How does a small helical protein grip a surface where greasy side chains lie among charged ones? The DUF4252 domain-containing protein from Bacteroidota offers such a site: strands and loops bearing methionines and aromatic rings, interspersed with lysine, arginine and acidic residues. Nobody has measured binding here; every structure and effect below is a computed prediction.

The target sequence is: MRYFVAACVLGVIALSCHNENELESYVPLNLMEYGVPLTILAPDSAEVKTMDMGFMKDVTVKKDPDYYVQIYASEATTRDVAKVLAEQLAEVKNGRYFKAIVREEPAGFIYQTAVDSSNTNYGFRYVRIQGDNEFIFQTGLIGTFTLDEVERMYKAVQGTE

The starting binder, an 85-residue minibinder, is: MDIDDLIDYLLDFLEDQIEKYSKYMEDYPDGGSELVEEFKESAKEVTDLVTEVSFYGDKDDFDELDEKVRYFGVLARMILKIAKR

Predicted starting complex, target first:
Amino acid sequence: MRYFVAACVLGVIALSCHNENELESYVPLNLMEYGVPLTILAPDSAEVKTMDMGFMKDVTVKKDPDYYVQIYASEATTRDVAKVLAEQLAEVKNGRYFKAIVREEPAGFIYQTAVDSSNTNYGFRYVRIQGDNEFIFQTGLIGTFTLDEVERMYKAVQGTE
Amino acid sequence: MDIDDLIDYLLDFLEDQIEKYSKYMEDYPDGGSELVEEFKESAKEVTDLVTEVSFYGDKDDFDELDEKVRYFGVLARMILKIAKR
């Protein structure tokens, strides 16, 4: 999936007041009503959008300019989180603008891309398999985010527990 | 960097993503043919909308772009899921 530079423009326009400790300002958001039986941390008043496409559902949680999380929900084909994460890692490393893995953990990772020397972007992938369902969390397809912003979103999708 | 430069980078990013996923499906020809055609059509819609938004876009056009990109993204994820079977 290609990063969209136009979303950088949208994010810049939507700049609003926020503080240094963005995670402390996040609140629990229960996604059960959207078909995702999980609770994540998100900014207060974050917008939730859904797209149900048969065997794949997208639940997007967004608060401009610095929070844009997409959750892809589908039927699990394995219970092996490490296998699913390895597939996500291979996809990211295959990206044209892939530059580095910044952080790698058993169920998720943070990565860096660079369009040119002046434009660096960050993203994350986190995998959760629960019951018969697979959930892939990532930064939104539209948007440019700093490492600090991605680290906050990455922690936020893992919840408080 | 001014807005025209940012839009040029967006178009480059979009082209790279379309090329990547199209080549991925070449390696997995048994992925649903209907899904592949819908993905290609969605890619064209996003490309056309990005171009239009760069010249004449307002807030409603950017909201439409966001929705079309999310649809494109779901199709890409569905292709990846089938390709792993």
């Amino acid at each position: 999936m290609r990063y969209f530079v136009a979303a950088c423009v949208l994010g810049v326009i939507a700049l609003s007041c926020h503080n240094e400790n963005e995670l402390e300002s996040y609140v629990p958001l229960n996604l059960m009503e959207y078909g995702v039986p999980l609770t994540i941390l998100a900014p207060d008043s974050a917008e939730v959008k859904t797209m149900d496409m048969g065997f794949m559902k997208d639940v997007t949680v967004k608060k401009d300019p610095d929070y844009y999380v997409q959750i892809y929900a589908s039927e699990a084909t394995t219970r092996d989180v490490a296998k699913v994460l390895a597939e996500q890692l291979a996809e990211v490393k295959n990206g044209r603008y892939f530059k580095a893995i910044v952080r790698e953990e058993p169920a998720g990772f943070i990565y860096q891309t660079a369009v040119d020397s002046s434009n660096t972007n960050y993203g994350f992938r986190y995998v959760r398999i629960q019951g018969d369902n697979e959930f892939i969390f990532q930064t939104g397809l539209i948007g440019t985010f700093t490492l600090d912003e991605v680290e906050r979103m990455y922690k936020a999708v893992q919840g408080t527990e | 960097m001014d807005i025209d430069d940012l839009i040029d980078y967006l178009l480059d990013f979009l082209e790279d993503q379309i090329e990547k996923y199209s080549k991925y499906m070449e390696d997995y020809p048994d992925g649903g043919s209907e899904l592949v055609e819908e993905f290609k059509e969605s890619a064209k819609e996003v490309t056309d909308l990005v171009t239009e938004v760069s010249f004449y876009g307002d807030k409603d056009d950017f909201d439409e772009l966001d929705e079309k990109v999310r649809y494109f993204g779901v199709l890409a994820r569905m292709i990846l899921k089938i390709a792993k079977r």

The binder meets the target with helices 1 and 3. Each variant is made from, and compared with, the working design, the best so far.

Is Y9→F + L11→M + E15→F predicted to harm or help the complex? Neither; it is roughly neutral. Binder F9 rests on target V115 as the tyrosine did, while positions 11 and 15 make no lasting contact. The binder shifts, and its D16 loses a salt bridge to target R96.

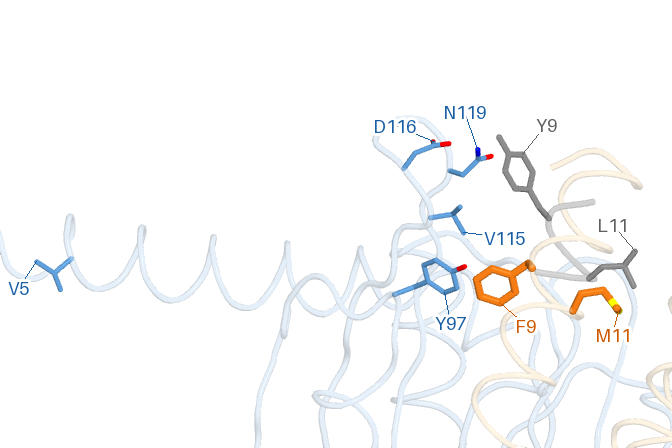
Y9→F and L11→M near target Y97, V115 and N119, with old side chains gray, new ones orange and target residues blue. Here and below, any dashes link polar atoms that lie close in one sampled model; some don't hold up in repeat predictions, and the text doesn't count them.

May I ask whether E15→R is bad news for predicted binding? It is neither good nor bad. Neither side chain steadily touches the target, which may explain why reversing the charge matters little. Binder D16 again parts from target R96 at no evident cost.

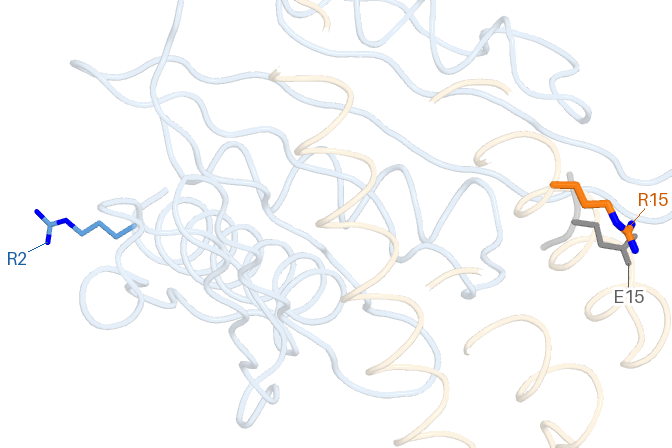
E15→R, shown with target R2.

Does D16→R undermine the working design's modelled binding? No, it builds on it. The aspartate paired with target R96; the arginine lies against target N94 and G95. The binder settles into a new pose, giving up several polar links, while its M1 reaches target G143, its D5 reaches V115, and its Y9 nestles among Y97, T113, V115, N121 and T144. The gain plausibly comes from this reseating of helix 1. D16→R is carried forward.

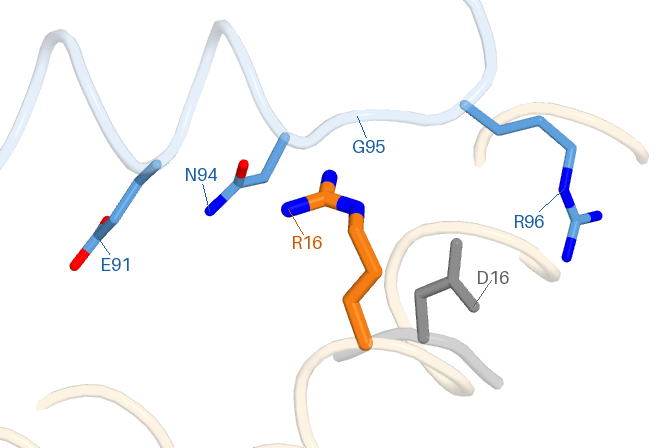
D16→R with target E91, N94, G95 and R96, the old binder laid onto the new pose.

Is Y9→S + R16→K + M78→V harmful or helpful in the model? Harmful. Binder S9 only grazes target Y97 and V115, losing the tyrosine's hydrogen bond to T113. Binder K16 keeps only target N94, and V78 keeps M56 but loses M53 and F55. Each smaller side chain covers less, so none can be blamed alone.

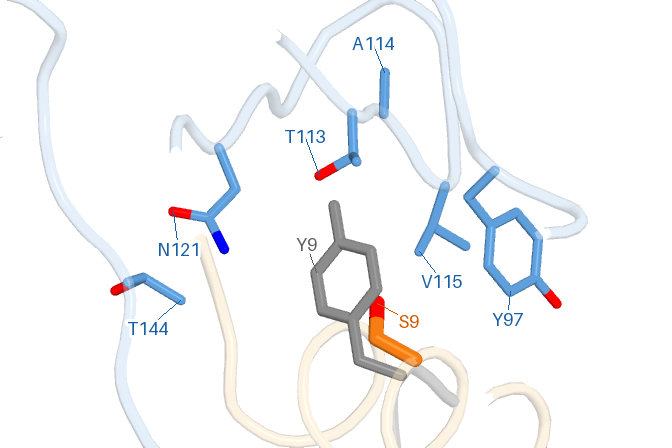
Y9→S amid target Y97, T113, V115, N121 and T144.

Would K84→H be bad news for predicted binding? No, nor good news. The lysine's salt bridge with target E87 gives way to a glancing touch from the mostly uncharged histidine. This pair near the binder's end seems to contribute little.

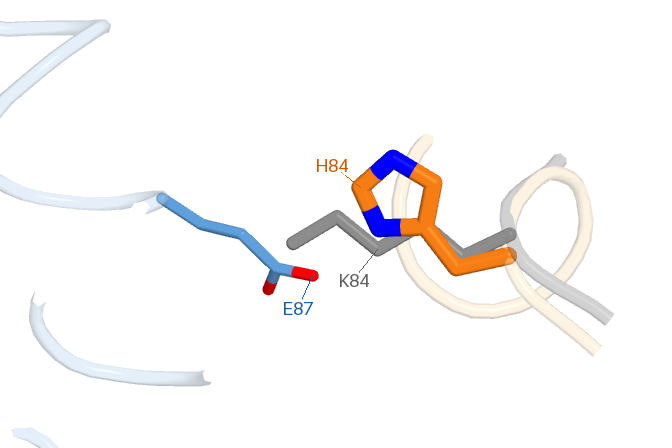
K84→H beside target E87.

Does Y9→H undermine the predicted fit? Yes, it does. Histidine keeps the hydrogen bond to target T113 and the contact with Y97, but no longer packs against V115, N121 or T144. A smaller, more polar ring apparently cannot replace tyrosine's bulk, even with that bond intact.

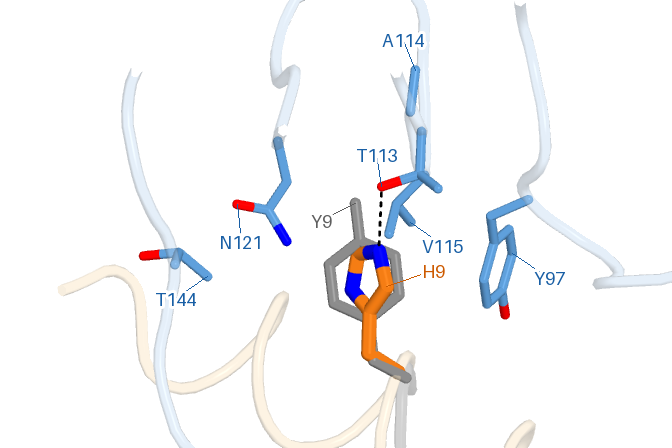
Y9→H among target Y97, T113, V115, N121 and T144.

Is Y71→K + R77→A + M78→A expected to hurt or help? Neither, on balance. Binder K71 still lies along target M51 and M53, as lysine's hydrocarbon stem allows. Binder A78 retains target F55 and M56, and A77 retains M56 and Y72. Losing the arginine's hydrogen bonds to target Q88 and Q138 may be offset by removing its charge from beside target R125.

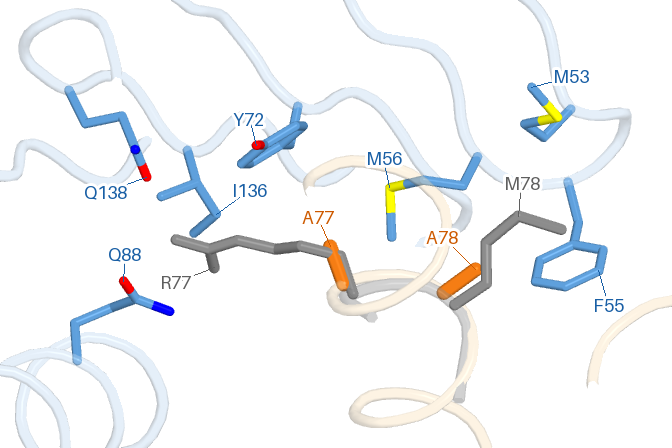
R77→A and M78→A with target M53, F55, M56, Y72, Q88 and Q138.

May I ask whether D5→V + D8→A + R77→P is bad news in the model? Yes, it is. Binder V5 trades target V115 for N119, A8 keeps only Y97, and P77 keeps only M56. Since position 77 tolerated alanine, proline is a natural suspect: it lacks the backbone NH that a helix needs. The mutations are not separated, however.

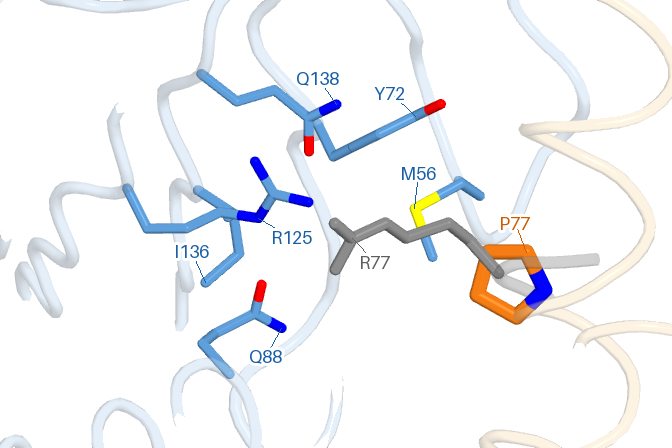
R77→P near target M56, Y72, Q88, R125 and Q138.

Does D12→W undermine the computed binding? Yes, severely. The aspartate hydrogen-bonds to the backbone of target R96 and packs against R96 and Y97. Tryptophan lies on G95 and R96 without that bond, and binder D8 also loses target Y97. This loop seems to favor a small polar partner over a bulky ring.

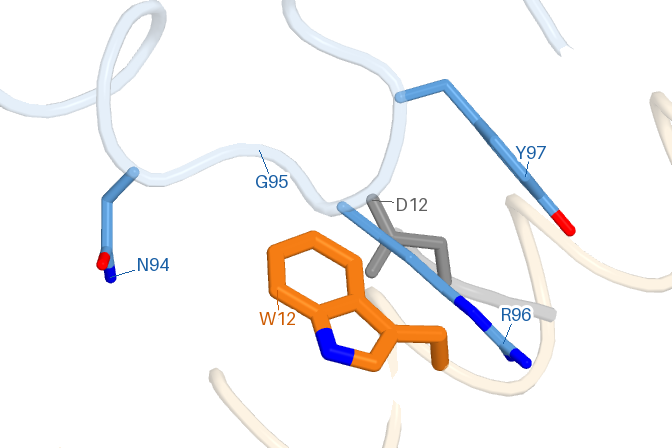
D12→W against target N94, G95, R96 and Y97.

Is D8→A + F13→Y + V74→L predicted to be harmful or helpful? Helpful. Binder A8 keeps target Y97 and V115, and Y13 keeps L141. Binder L74 holds the valine's contacts with target M53, M56, D58 and Y72, and extends to M51 and K57. Fuller packing of this methionine-rich patch is a likely explanation, though no variant isolates it. All three mutations join the working design.

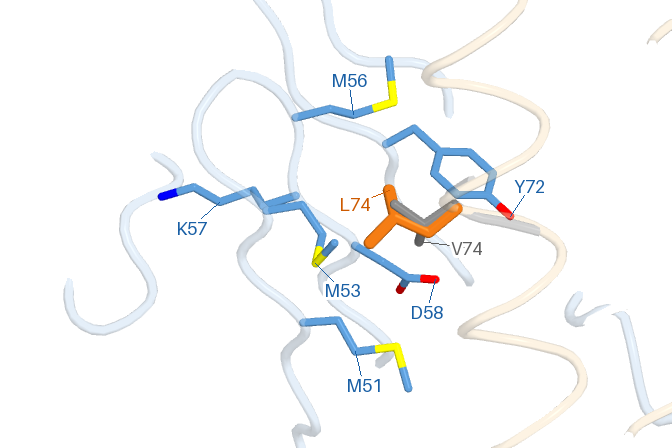
V74→L among target M51, M53, M56, K57, D58 and Y72.

Might Y9→L be bad news for modelled binding? It is neither bad nor good. Leucine gives up target T144 and the hydrogen bond to T113, yet still packs against Y97, T113, V115 and N121. Set beside histidine, it suggests that hydrophobic bulk matters more here than hydrogen bonding.

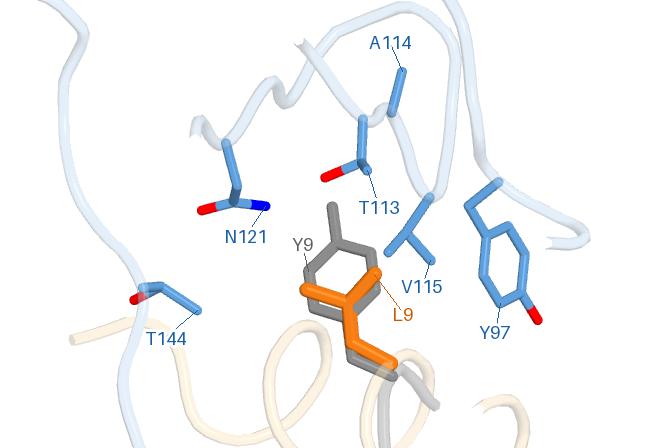
Y9→L with target Y97, T113, V115, N121 and T144.

Does R77→Q undermine what the working design does well? No, it is predicted to keep pace. Glutamine stays against target M56 and Y72, shedding both the hydrogen bonds to Q88 and Q138 and the like-charge approach to R125. As with alanine, those bonds appear dispensable.

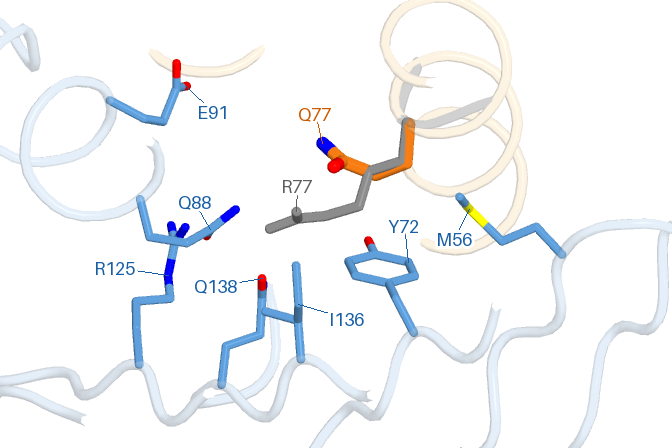
R77→Q beside target M56, Y72, Q88, R125 and Q138.

Is I82→L harmful or helpful to the modelled complex? Neither. Both isomers rest on target F55, which apparently accepts either branching pattern in a nonpolar neighbor.

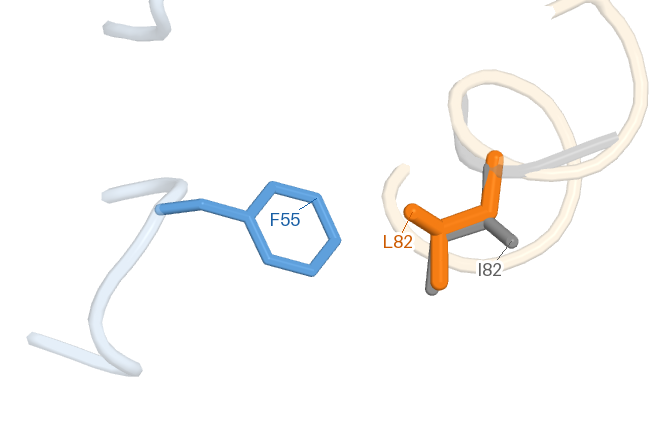
I82→L next to target F55.

Is D2→N + V69→T + M78→S, if I may ask, bad news for predicted binding? No, it makes little difference. Binder N2 only brushes target N119, and T69, shaped much like valine, keeps L141 and I142. Binder S78 retains only target F55, but binder L75 regains M53, perhaps compensating.

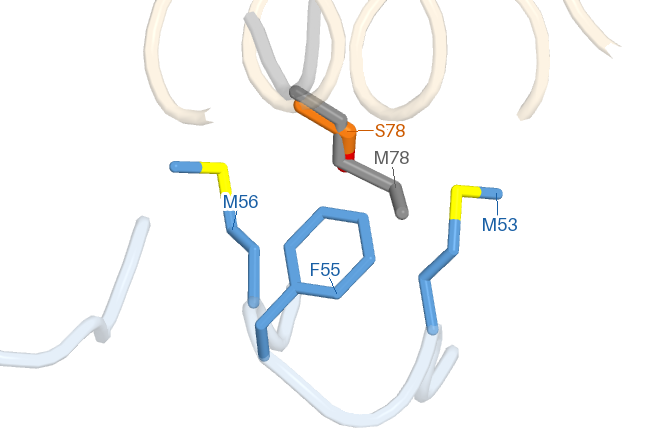
M78→S near target M53, F55 and M56.

Does L10→R undermine the predicted interface? Yes, by a wide margin. Arginine still touches target I142, as leucine did, and adds hydrogen bonds to the backbone of L141 and G143. But binder M1, D5 and A8 lose target G143, V115 and Y97, respectively. A long, charged side chain in this nonpolar spot probably disturbs the seating of helix 1, outweighing the new bonds.

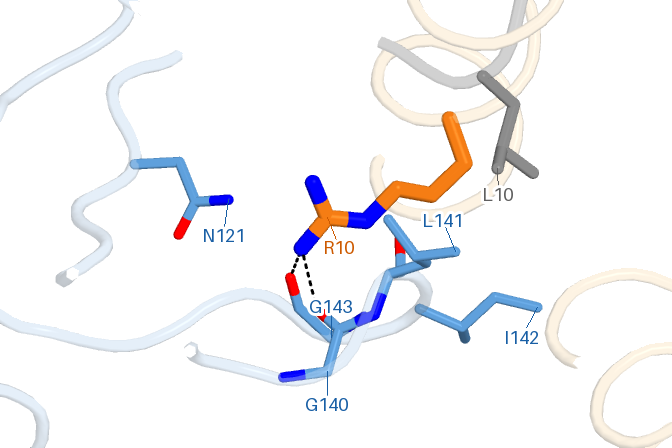
L10→R beside target L141, I142 and G143.

Is Y9→K + Y71→F + M78→L expected to harm or help? It is harmful. Binder F71 and L78 preserve their predecessors' contacts with target M51, M53, F55 and M56, whereas K9 keeps only V115. Lysine is therefore the likeliest cause, consistent with the setbacks seen with serine and histidine here.

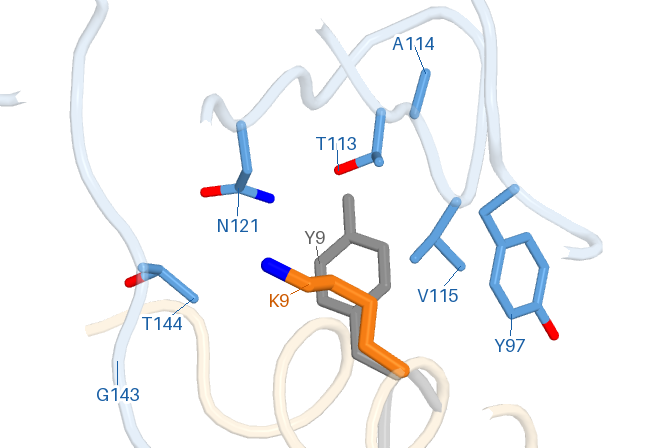
Y9→K amid target Y97, T113, V115, N121 and T144.

May I ask whether L6→I + M78→S + I82→L is bad news for computed binding? It is neither good nor bad. Binder I6 keeps target G143 but loses I142, while S78 and L82 both touch F55. Binder L75 again picks up target M53, and the trimmed packing seems tolerable.

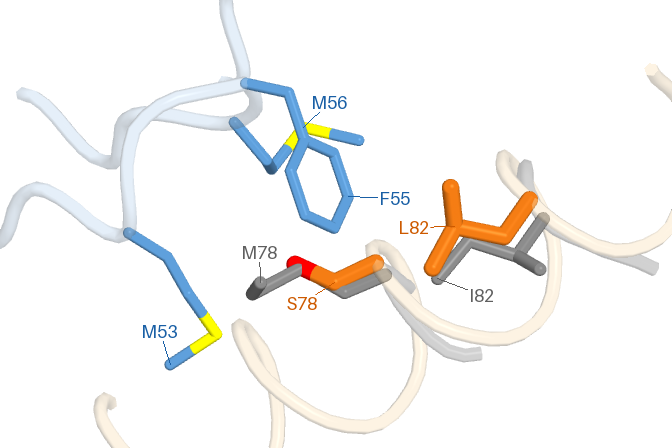
M78→S and I82→L with target M53, F55 and M56.

The best design overall carries D8→A + F13→Y + D16→R + V74→L. It is predicted to bind far better than the start, with a confidently modelled interface.

Its sequence is: MDIDDLIAYLLDYLERQIEKYSKYMEDYPDGGSELVEEFKESAKEVTDLVTEVSFYGDKDDFDELDEKVRYFGLLARMILKIAKR

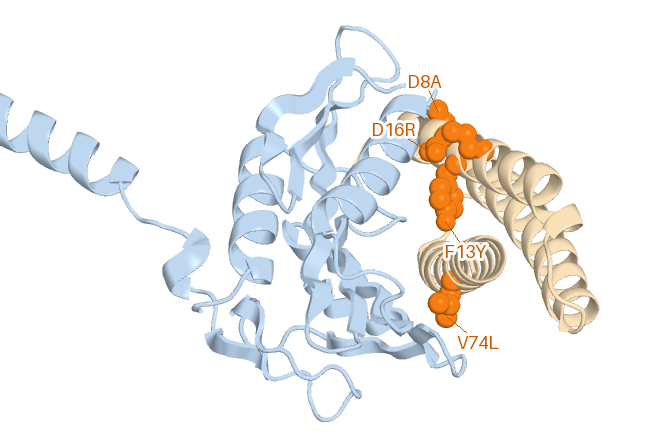
The whole final complex, target pale blue and binder pale orange, with side chains that differ from the start as orange spheres.

What, then, does this target want? The predictions favor a closely seated helix 1, with tyrosine or leucine at binder position 9 against target Y97 and V115, leucine at 10 against I142, and aspartate at 12 bonding to the backbone of R96. At binder position 16 they prefer arginine to aspartate. On helix 3, they favor nonpolar cover for the target's methionines, with leucine at 74, a gain seen only together with A8 and Y13. Binder positions 71, 77, 78, 82 and 84 are more forgiving. The predictions argue against small or charged polar residues at 9, arginine at 10, tryptophan at 12 and, less certainly, proline at 77, and they do not reward hydrogen bonds gained at the expense of packing.